Biochemist: The target is an archaeal peptidase C39-like domain-containing protein, with this sequence: MRDRSSKIDKWVRSDEDFKEMSWHDVVIHGLATSNEMLSGPDEEPRFESQKLLFDIDYVLSWRESLAERQADFWVSPATLVFEEVSNLNVNFGSKSGKPLLVIYAIGREGRHWTISLDGGQISFDSAGFKKYIRREPVLKSHFTYLSDSERGGFSFRRAHD

The starting minibinder is: VTINIDLGDASPNVSIDVEEDDDEITVEIEIRLDNGNRLLIVIKINIKAADQKFTINIKLPGDGKVTEIEIEYDADEGTLDITEREVDDDDD

This is the structural model for those sequences.
């Protein structure tokens, strides 16, 4: 049987797809904050739009073979962008000295978002997100971590290669 | 914004890089562990933004040491102050 990557037909997903998306085993390699000014000179209101970006290894799909006693994962590097972010709180740690941030779940209640990690939590208010797949998926066995060569290093780009 | 990172018994190496262009200041903090794992934190500040303060605390609980990185942007003066210091966890 040929193990080939699934063709990506939706390189960009949004919070409109949230209920159909799975977040467990997603590795975070970096996070970024930025402020965007939306207003002009001093006499106009200042509009600040804070973004929160994550550089992640997103698990697109998985397959379990009971006969082979293994699980395979199709994993792509991606940029996850939350818009209109406020009340950002980041707390995480590693019990065993494992520094990887691994998502267990993402929860949404209104504008409030919680990213649950296996050693902490990231919480904030946001209007929503878009997830930008950056590369064709890589087939991984047993784990979902991409190497620098597989993922192209750190990136917060919102475009695929 | 406060970012608290507890690396347990990991031994981090922390690098800070600052780039400034016409409209934006970018602070990059890279945390590297002995096992080769890395975490990147990027803070981008538009120079017309309101006052902002970011505190990043990186500690090893068994070591009693904390690397504190404080980034403070003063919108009235248009200045960014970055301090990095290592404090003992027992020190008040």
């Amino acid at each position: 049987m040929r193990d080939r990557s699934s063709k990506i037909d939706k390189w960009v997903r949004s919070d409109e797809d949230f209920k159909e998306m799975s977040w467990h085993d997603v590795v975070i390699h970096g996070l970024a904050t930025s402020n965007e000014m939306l207003s002009g000179p001093d006499e106009e209101p200042r509009f600040e739009s804070q973004k929160l970006l994550f550089d992640i290894d997103y698990v697109l799909s998985w397959r379990e073979s009971l006969a082979e006693r293994q699980a395979d994962f199709w994993v792509s590097p991606a940029t996850l962008v939350f818009e209109e972010v406020s009340n950002l709180n980041v707390n995480f740690g590693s019990k065993s000295g494992k520094p990887l941030l691994v998502i267990y779940a993402i929860g949404r209640e209104g504008r409030h978002w919680t990213i649950s990690l296996d050693g902490g939590q990231i919480s904030f208010d946001s209007a929503g997100f878009k997830k930008y797949i950056r590369r064709e998926p890589v087939l991984k066995s047993h784990f979902t971590y991409l190497s620098d060569s597989e993922r192209g290093g750190f990136s917060f780009r919102r475009a695929h290669d | 914004v406060t970012i608290n990172i507890d690396l347990g018994d990991a031994s981090p190496n922390v690098s800070i890089d600052v780039e400034e262009d016409d409209d934006e200041i970018t602070v990059e903090i890279e945390i590297r562990l002995d096992n080769g794992n890395r975490l990147l934190i990027v803070i981008k500040i538009n120079i017309k933004a309101a006052d902002q303060k970011f505190t990043i605390n990186i500690k090893l609980p068994g070591d009693g040491k904390v690397t504190e990185i404080e980034i403070e942007y003063d919108a009235d003066e248009g200045t960014l102050d970055i301090t990095e210091r290592e404090v003992d966890d027992d020190d008040d």

Structural biologist: All the structures and binding effects here are predictions from modelled interfaces, not measurements.

Biochemist: How would the binder replacement K44→M change the predicted interaction with the target?

Structural biologist: It likely wouldn't change it. On the binder's fourth strand, methionine keeps lysine's backbone hydrogen bonding to target T33 and its packing against target S34, so the charge seems dispensable. The starting design remains the template, the best so far, on which the next candidate is built.

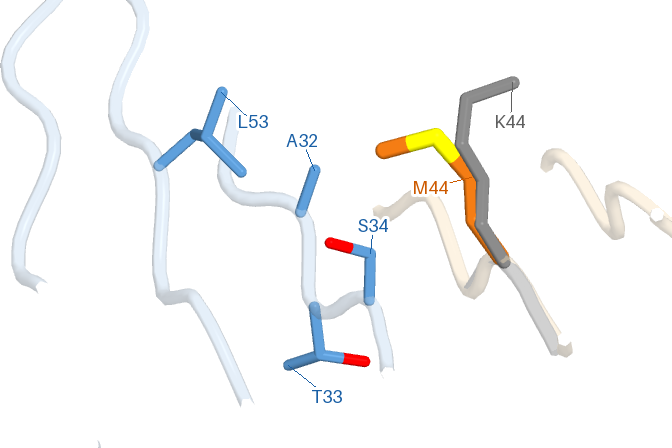
K44→M near target A32, T33, S34 and L53, with the old side chain gray, the new one orange and target residues blue. These views use one predicted model apiece and draw its polar contacts as dashes; only those that persist from model to model count as bonds in the text.

Biochemist: What is your best estimate for A10→V, I41→K and A50→M together?

Structural biologist: They weaken binding greatly, by this estimate. Binder I41, on the fourth strand, rests against target L31, whereas lysine only grazes target H29. The binder shifts, and its L39 leaves target F92 and L101. In the binder's loops, position 50 loses a backbone hydrogen bond to target E48, and position 10 makes no lasting contact either way. A charge in a hydrophobic patch is a plausible cause, though it isn't tested alone.

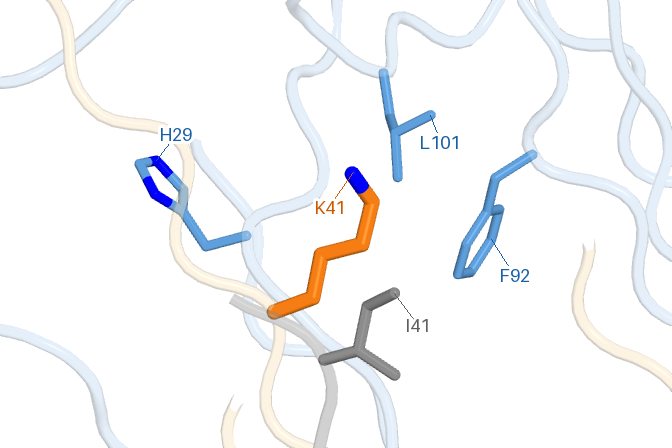
I41→K near target H29, F92 and L101, with the old binder overlaid on the new pose.

Biochemist: Would L33→E hurt how this binder sticks to the target?

Structural biologist: Yes, it's predicted to hurt. The leucine, on the binder's third strand, has no stable target contact in the template. Glutamate reaches target P99, but binder N46 loses target M37. A carboxylate may be a poor substitute where leucine could support the binder's own packing.

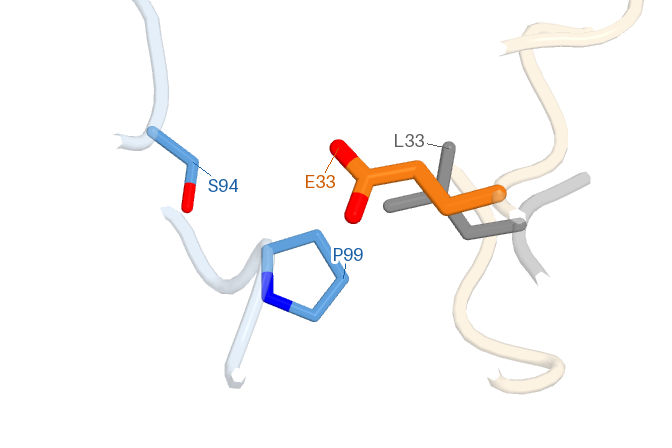
L33→E near target S94 and P99.

Biochemist: In the model, does R38→D tighten or loosen the complex?

Structural biologist: It loosens it considerably. Binder R38, on the fourth strand, forms a salt bridge with target D148 and lies against target F154. Aspartate, short and negative, does neither. The binder shifts, its L39 loses target F92 and L101, and its V42 takes over the backbone pairing with target H29 from its L40. Arginine probably helps hold this strand in register.

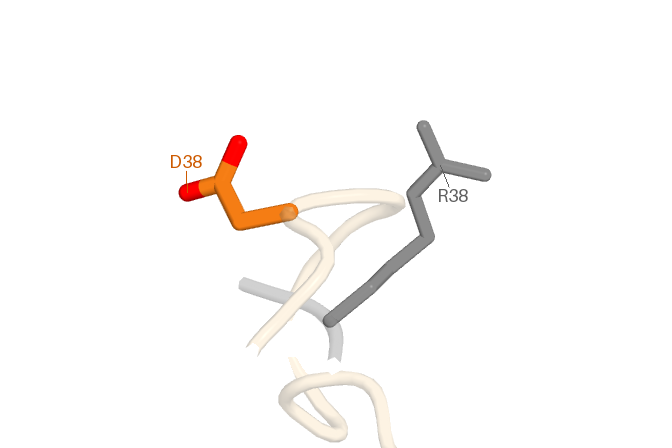
R38→D, with the old binder overlaid on the new pose.

Biochemist: Do V1→I, T2→E and R38→P together improve the predicted affinity?

Structural biologist: No, predicted affinity drops. On the binder's first strand, I1 keeps the contact with target L88, and E2 pairs its backbone with target V90. Binder P38 still touches target F154 but cannot form the salt bridge to target D148. That loss fits the aspartate result, although these replacements can't be separated.

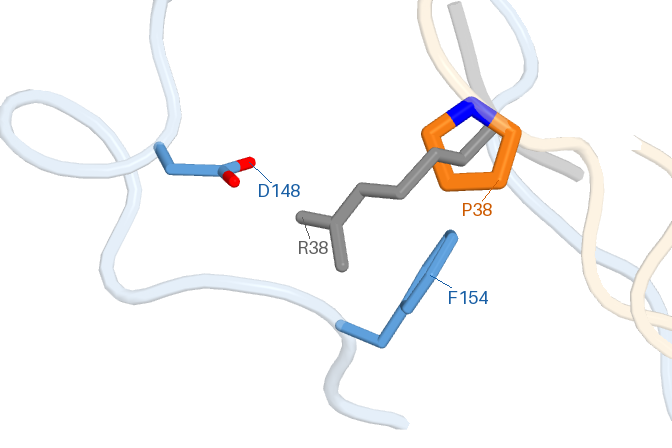
R38→P near target D148 and F154.

Biochemist: How would L40→Y change the modelled interaction?

Structural biologist: It would weaken it. Like leucine, tyrosine pairs its backbone with target H29 and L31 and contacts target F154. Its neighbours change, though: binder V42 gains target F154 while binder R38 loses it, and binder I41 and N46 lose target L31 and M37, respectively. The larger ring may crowd this stretch of the fourth strand.

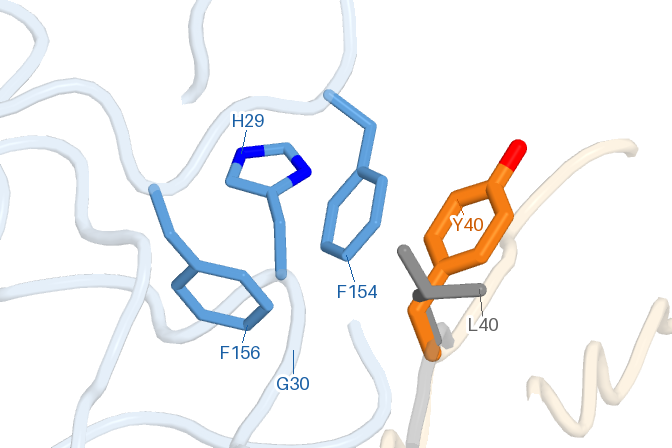
L40→Y near target H29, G30, F154 and F156.

Biochemist: By your estimate, does the binder's N35→A strengthen, weaken or preserve binding?

Structural biologist: It weakens it, by this estimate. This loop asparagine only brushes target G97, and alanine makes no lasting contact. Elsewhere, binder T2 gains backbone pairing with target L88 and binder N46 loses target M37. These contacts explain little; asparagine may suit the turn leading into the fourth strand.

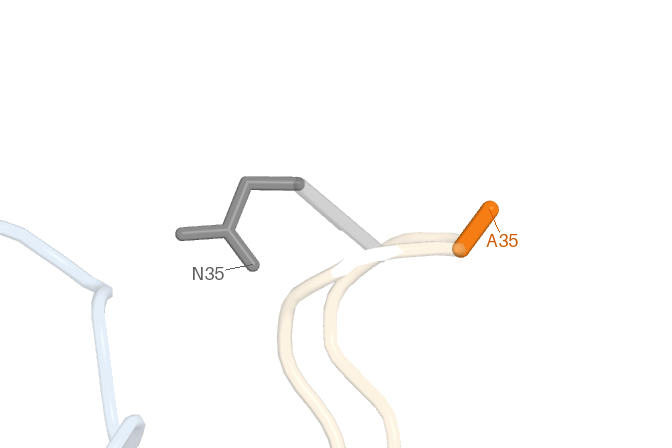
N35→A, with the old binder overlaid on the new pose.

Biochemist: Would L33→I hurt the binder's hold on the target?

Structural biologist: Yes, it's predicted to hurt badly. Neither side chain has a stable target contact here. Binder I43 gains packing against target T33 and binder N46 loses target M37, which hardly explains so large an effect. Since glutamate also fares poorly, I infer that leucine's particular shape matters, beyond being hydrophobic.

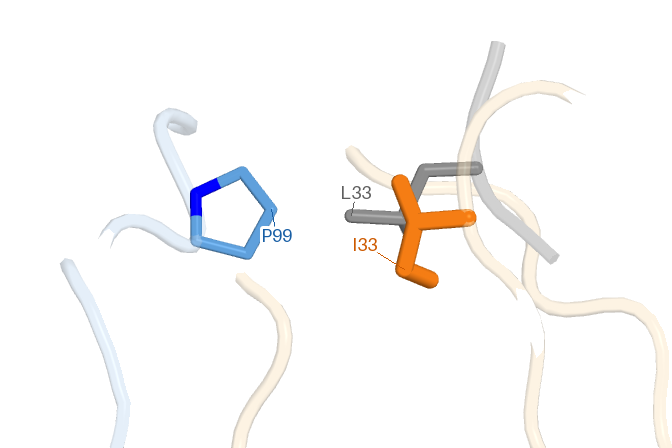
L33→I near target P99, with the old binder overlaid on the new pose.

Biochemist: In the model, do S11→N, K44→M and A50→P together tighten or loosen the complex?

Structural biologist: They tighten it, and this candidate becomes the template. Binder M44 keeps the contacts with target T33 and S34. Binder loop position 11 stays free of stable contacts, and P50 gives up alanine's backbone hydrogen bond to target E48, so contacts don't explain the gain. K44→M alone is about neutral, which points to the loop replacements or the combination. Proline might stiffen its loop, but that is conjecture.

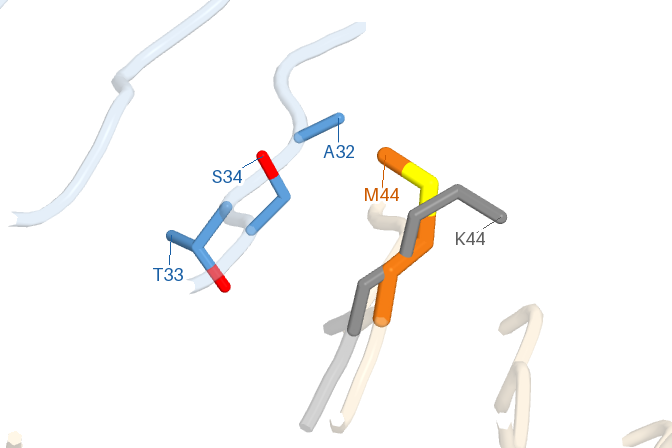
K44→M near target A32, T33 and S34.

Biochemist: Does E30→F improve the computed affinity?

Structural biologist: No, computed affinity is about steady. In this template, E30 on the binder's third strand only skims target F154, while phenylalanine packs against it. Aromatic rings pair well in principle, but this added contact brings no clear gain and isn't kept.

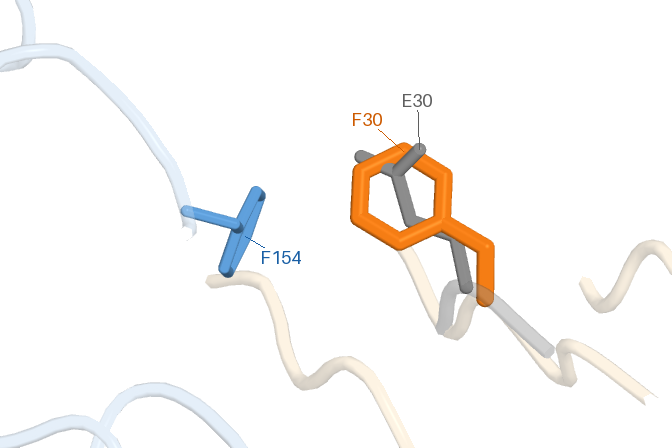
E30→F near target F154.

Biochemist: How would M44→L, P50→A and Q52→A together change the predicted interaction?

Structural biologist: They would weaken it. Binder L44 retains the contacts with target T33 and S34, and binder position 50 has no lasting contact before or after. On the binder's fifth strand, alanine cannot make glutamine's hydrogen bond to target N35. That is the visible loss, but removing the proline could matter too.

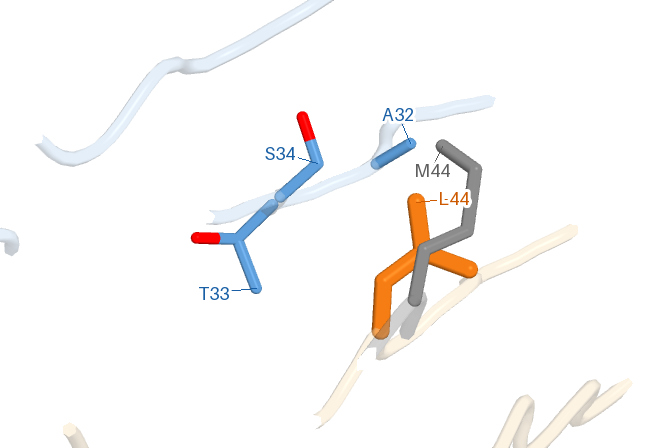
M44→L near target A32, T33 and S34.

Biochemist: What do you estimate for L40→I, V42→M and I43→Q together?

Structural biologist: Weaker binding, by this estimate. On the binder's fourth strand, I40 keeps leucine's contacts. M42 keeps valine's backbone pairing and its packing on target A32 and F156, and also reaches target F154. Binder Q43 hydrogen-bonds to target T33, which isoleucine only grazes. The added contacts don't explain the decline; perhaps the new shapes or the polar glutamine fit this strand less well.

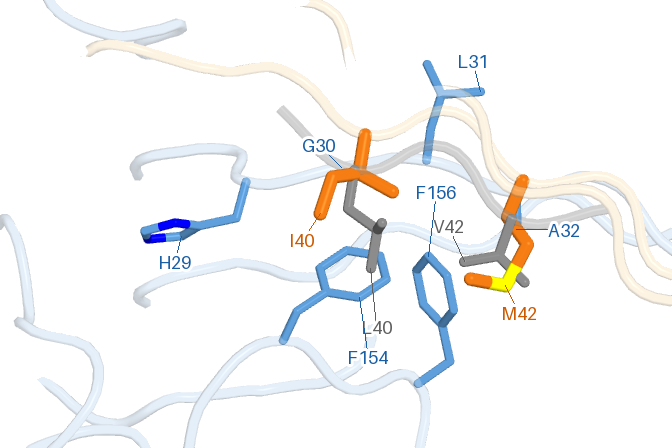
V42→M and L40→I near target H29, G30, L31, A32, F154 and F156.

Biochemist: Would I41→Y, V42→A and Q52→N together hurt binding?

Structural biologist: Yes, they're predicted to hurt a great deal. Binder Y41 trades target L31 for H29, F92 and L101. Binder A42 loses the packing on target A32 and F156, and its backbone pairing slips from target L31 and T33 to H29 and L31. The shorter binder N52 misses target N35. In the shifted pose, binder R38 also loses target D148 and F154. The altered side-chain sizes may favor another strand register, though no single replacement can be blamed.

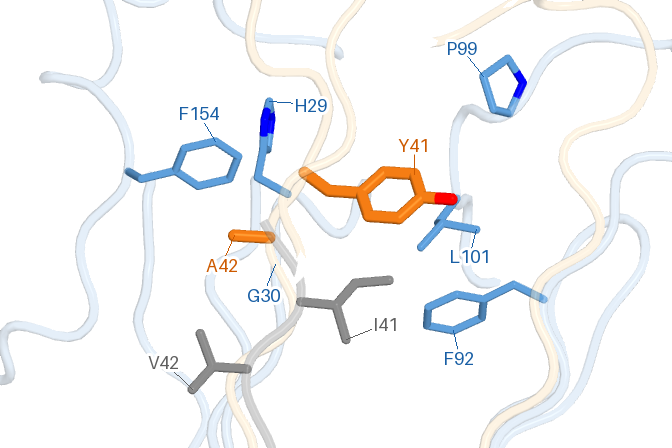
V42→A and I41→Y near target H29, G30, F92, P99, L101 and F154, with the old binder overlaid on the new pose.

Biochemist: In the model, does Q52→H tighten or loosen the complex?

Structural biologist: Neither; the modelled complex is about as tight. Histidine preserves the hydrogen bond to target N35 and adds packing against it. Elsewhere, binder I31 and L39 gain target L100 and H29, respectively, while binder V42 loses target F156. Either polar side chain seems able to serve, and the template keeps glutamine.

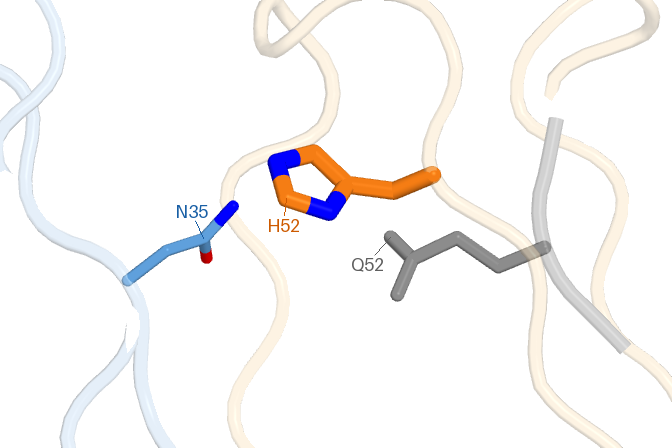
Q52→H near target N35, with the old binder overlaid on the new pose.

Biochemist: Do L39→K, I41→F and P50→M together improve the predicted affinity?

Structural biologist: No, predicted affinity drops. Binder K39 abandons target F92 and L101 and only brushes target F154. Binder F41 spreads across target I28 through L31, plus F92 and L101, and binder M50 meets target N35 and M37. Yet the pose shifts, and binder R38 loses target D148 and F154. The new packing apparently can't make up for the displaced strand, whichever replacement moves it.

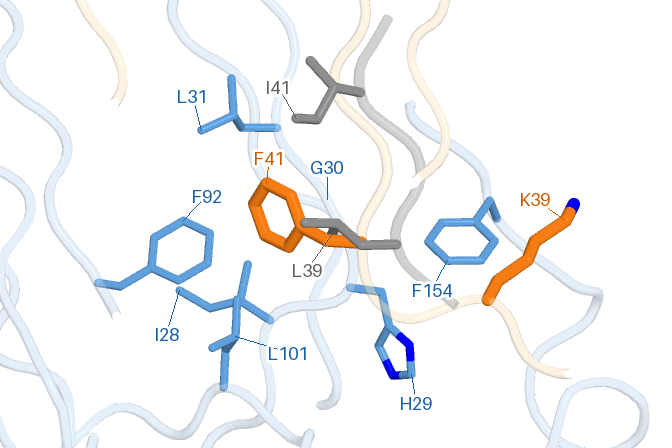
I41→F and L39→K near target I28, H29, G30, L31, F92, L101 and F154, with the old binder overlaid on the new pose.

Biochemist: How would G8→D change the modelled interaction?

Structural biologist: It would strengthen it, so this candidate becomes the template. Glycine, in the loop after the binder's first strand, only grazes target S94. Aspartate packs against that serine, bonds to it through its own backbone, and hydrogen-bonds to the backbone of target S96. A short carboxylate is well suited to accepting a hydrogen bond from a loop backbone, which probably secures this end of the strand.

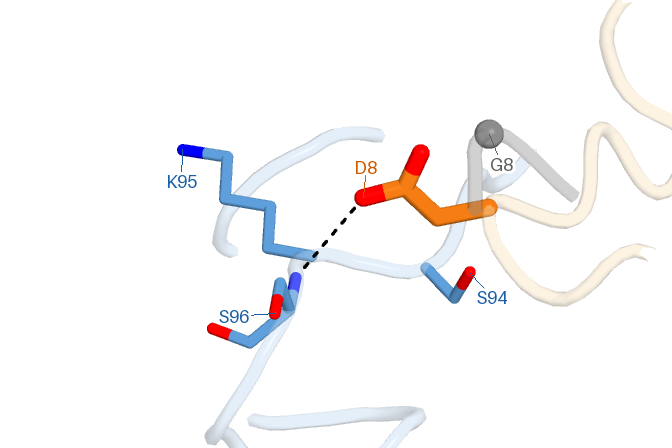
G8→D near target S94, K95 and S96.

Biochemist: By your estimate, does I82→V strengthen, weaken or preserve binding?

Structural biologist: It preserves it, by this estimate. Position 82, on the binder's seventh strand, has no stable target contact with either residue. Trimming one carbon there seems harmless, and the template stays as it is.

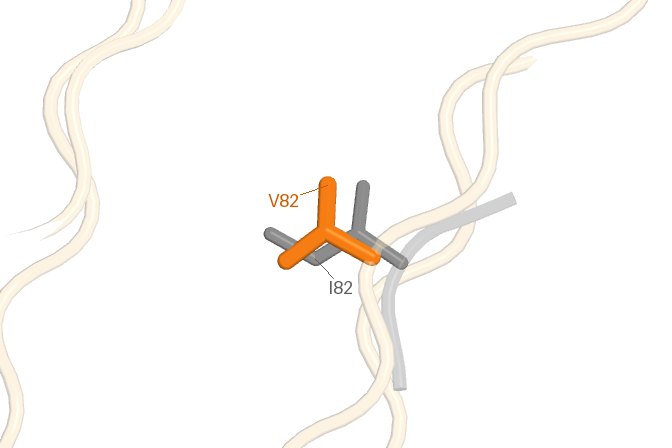
I82→V in the binder.

Biochemist: Which design comes out best overall?

Structural biologist: The one carrying G8→D, S11→N, K44→M and A50→P. It is predicted to bind far better than the starting design, with a confidently modelled interface. Its sequence is: VTINIDLDDANPNVSIDVEEDDDEITVEIEIRLDNGNRLLIVIMINIKAPDQKFTINIKLPGDGKVTEIEIEYDADEGTLDITEREVDDDDD

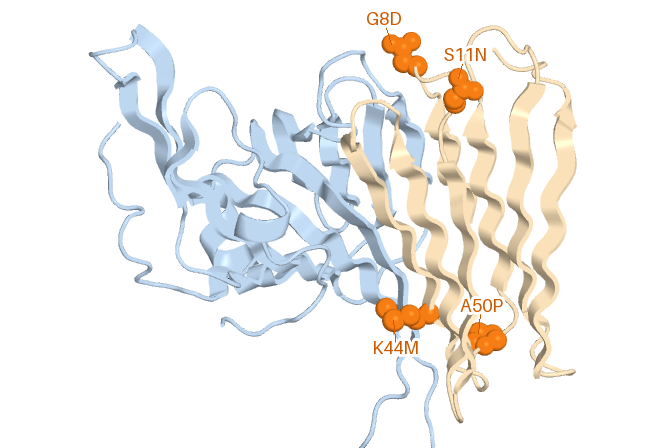
The final complex, with the target pale blue, the binder pale orange and side chains that differ from the start as orange spheres.

Biochemist: What does this target want from a binder?

Structural biologist: The predictions favor two binder strands paired with target strands. The first bonds along target V90, F92 and S94, with hydrophobic binder V1, I3 and I5 against target L88, V90 and F92, and binder N4 hydrogen-bonded to target N91. Aspartate at binder position 8 extends that grip to target S96.

The fourth strand pairs with target H29, L31 and T33. It favors arginine at binder position 38, for target D148 and F154, followed by moderately sized aliphatic residues: binder L39 for target F92 and L101, L40 for target F154, I41 for target L31, and V42 for target A32 and F156. Binder position 44 accepts lysine or methionine, and 52 accepts glutamine or histidine for bonding to target N35. Binder N35 is worth keeping, as is binder L33, which touches target L100 in the final model. Binder N11 and P50 are supported only as part of a combination.

The predictions argue against losing binder R38 and against tyrosine at binder position 40. Lysine at 39 or 41 and aromatic rings at 41 also look risky, though they appear only alongside other replacements. Keeping the fourth strand in register seems to matter more than adding contacts.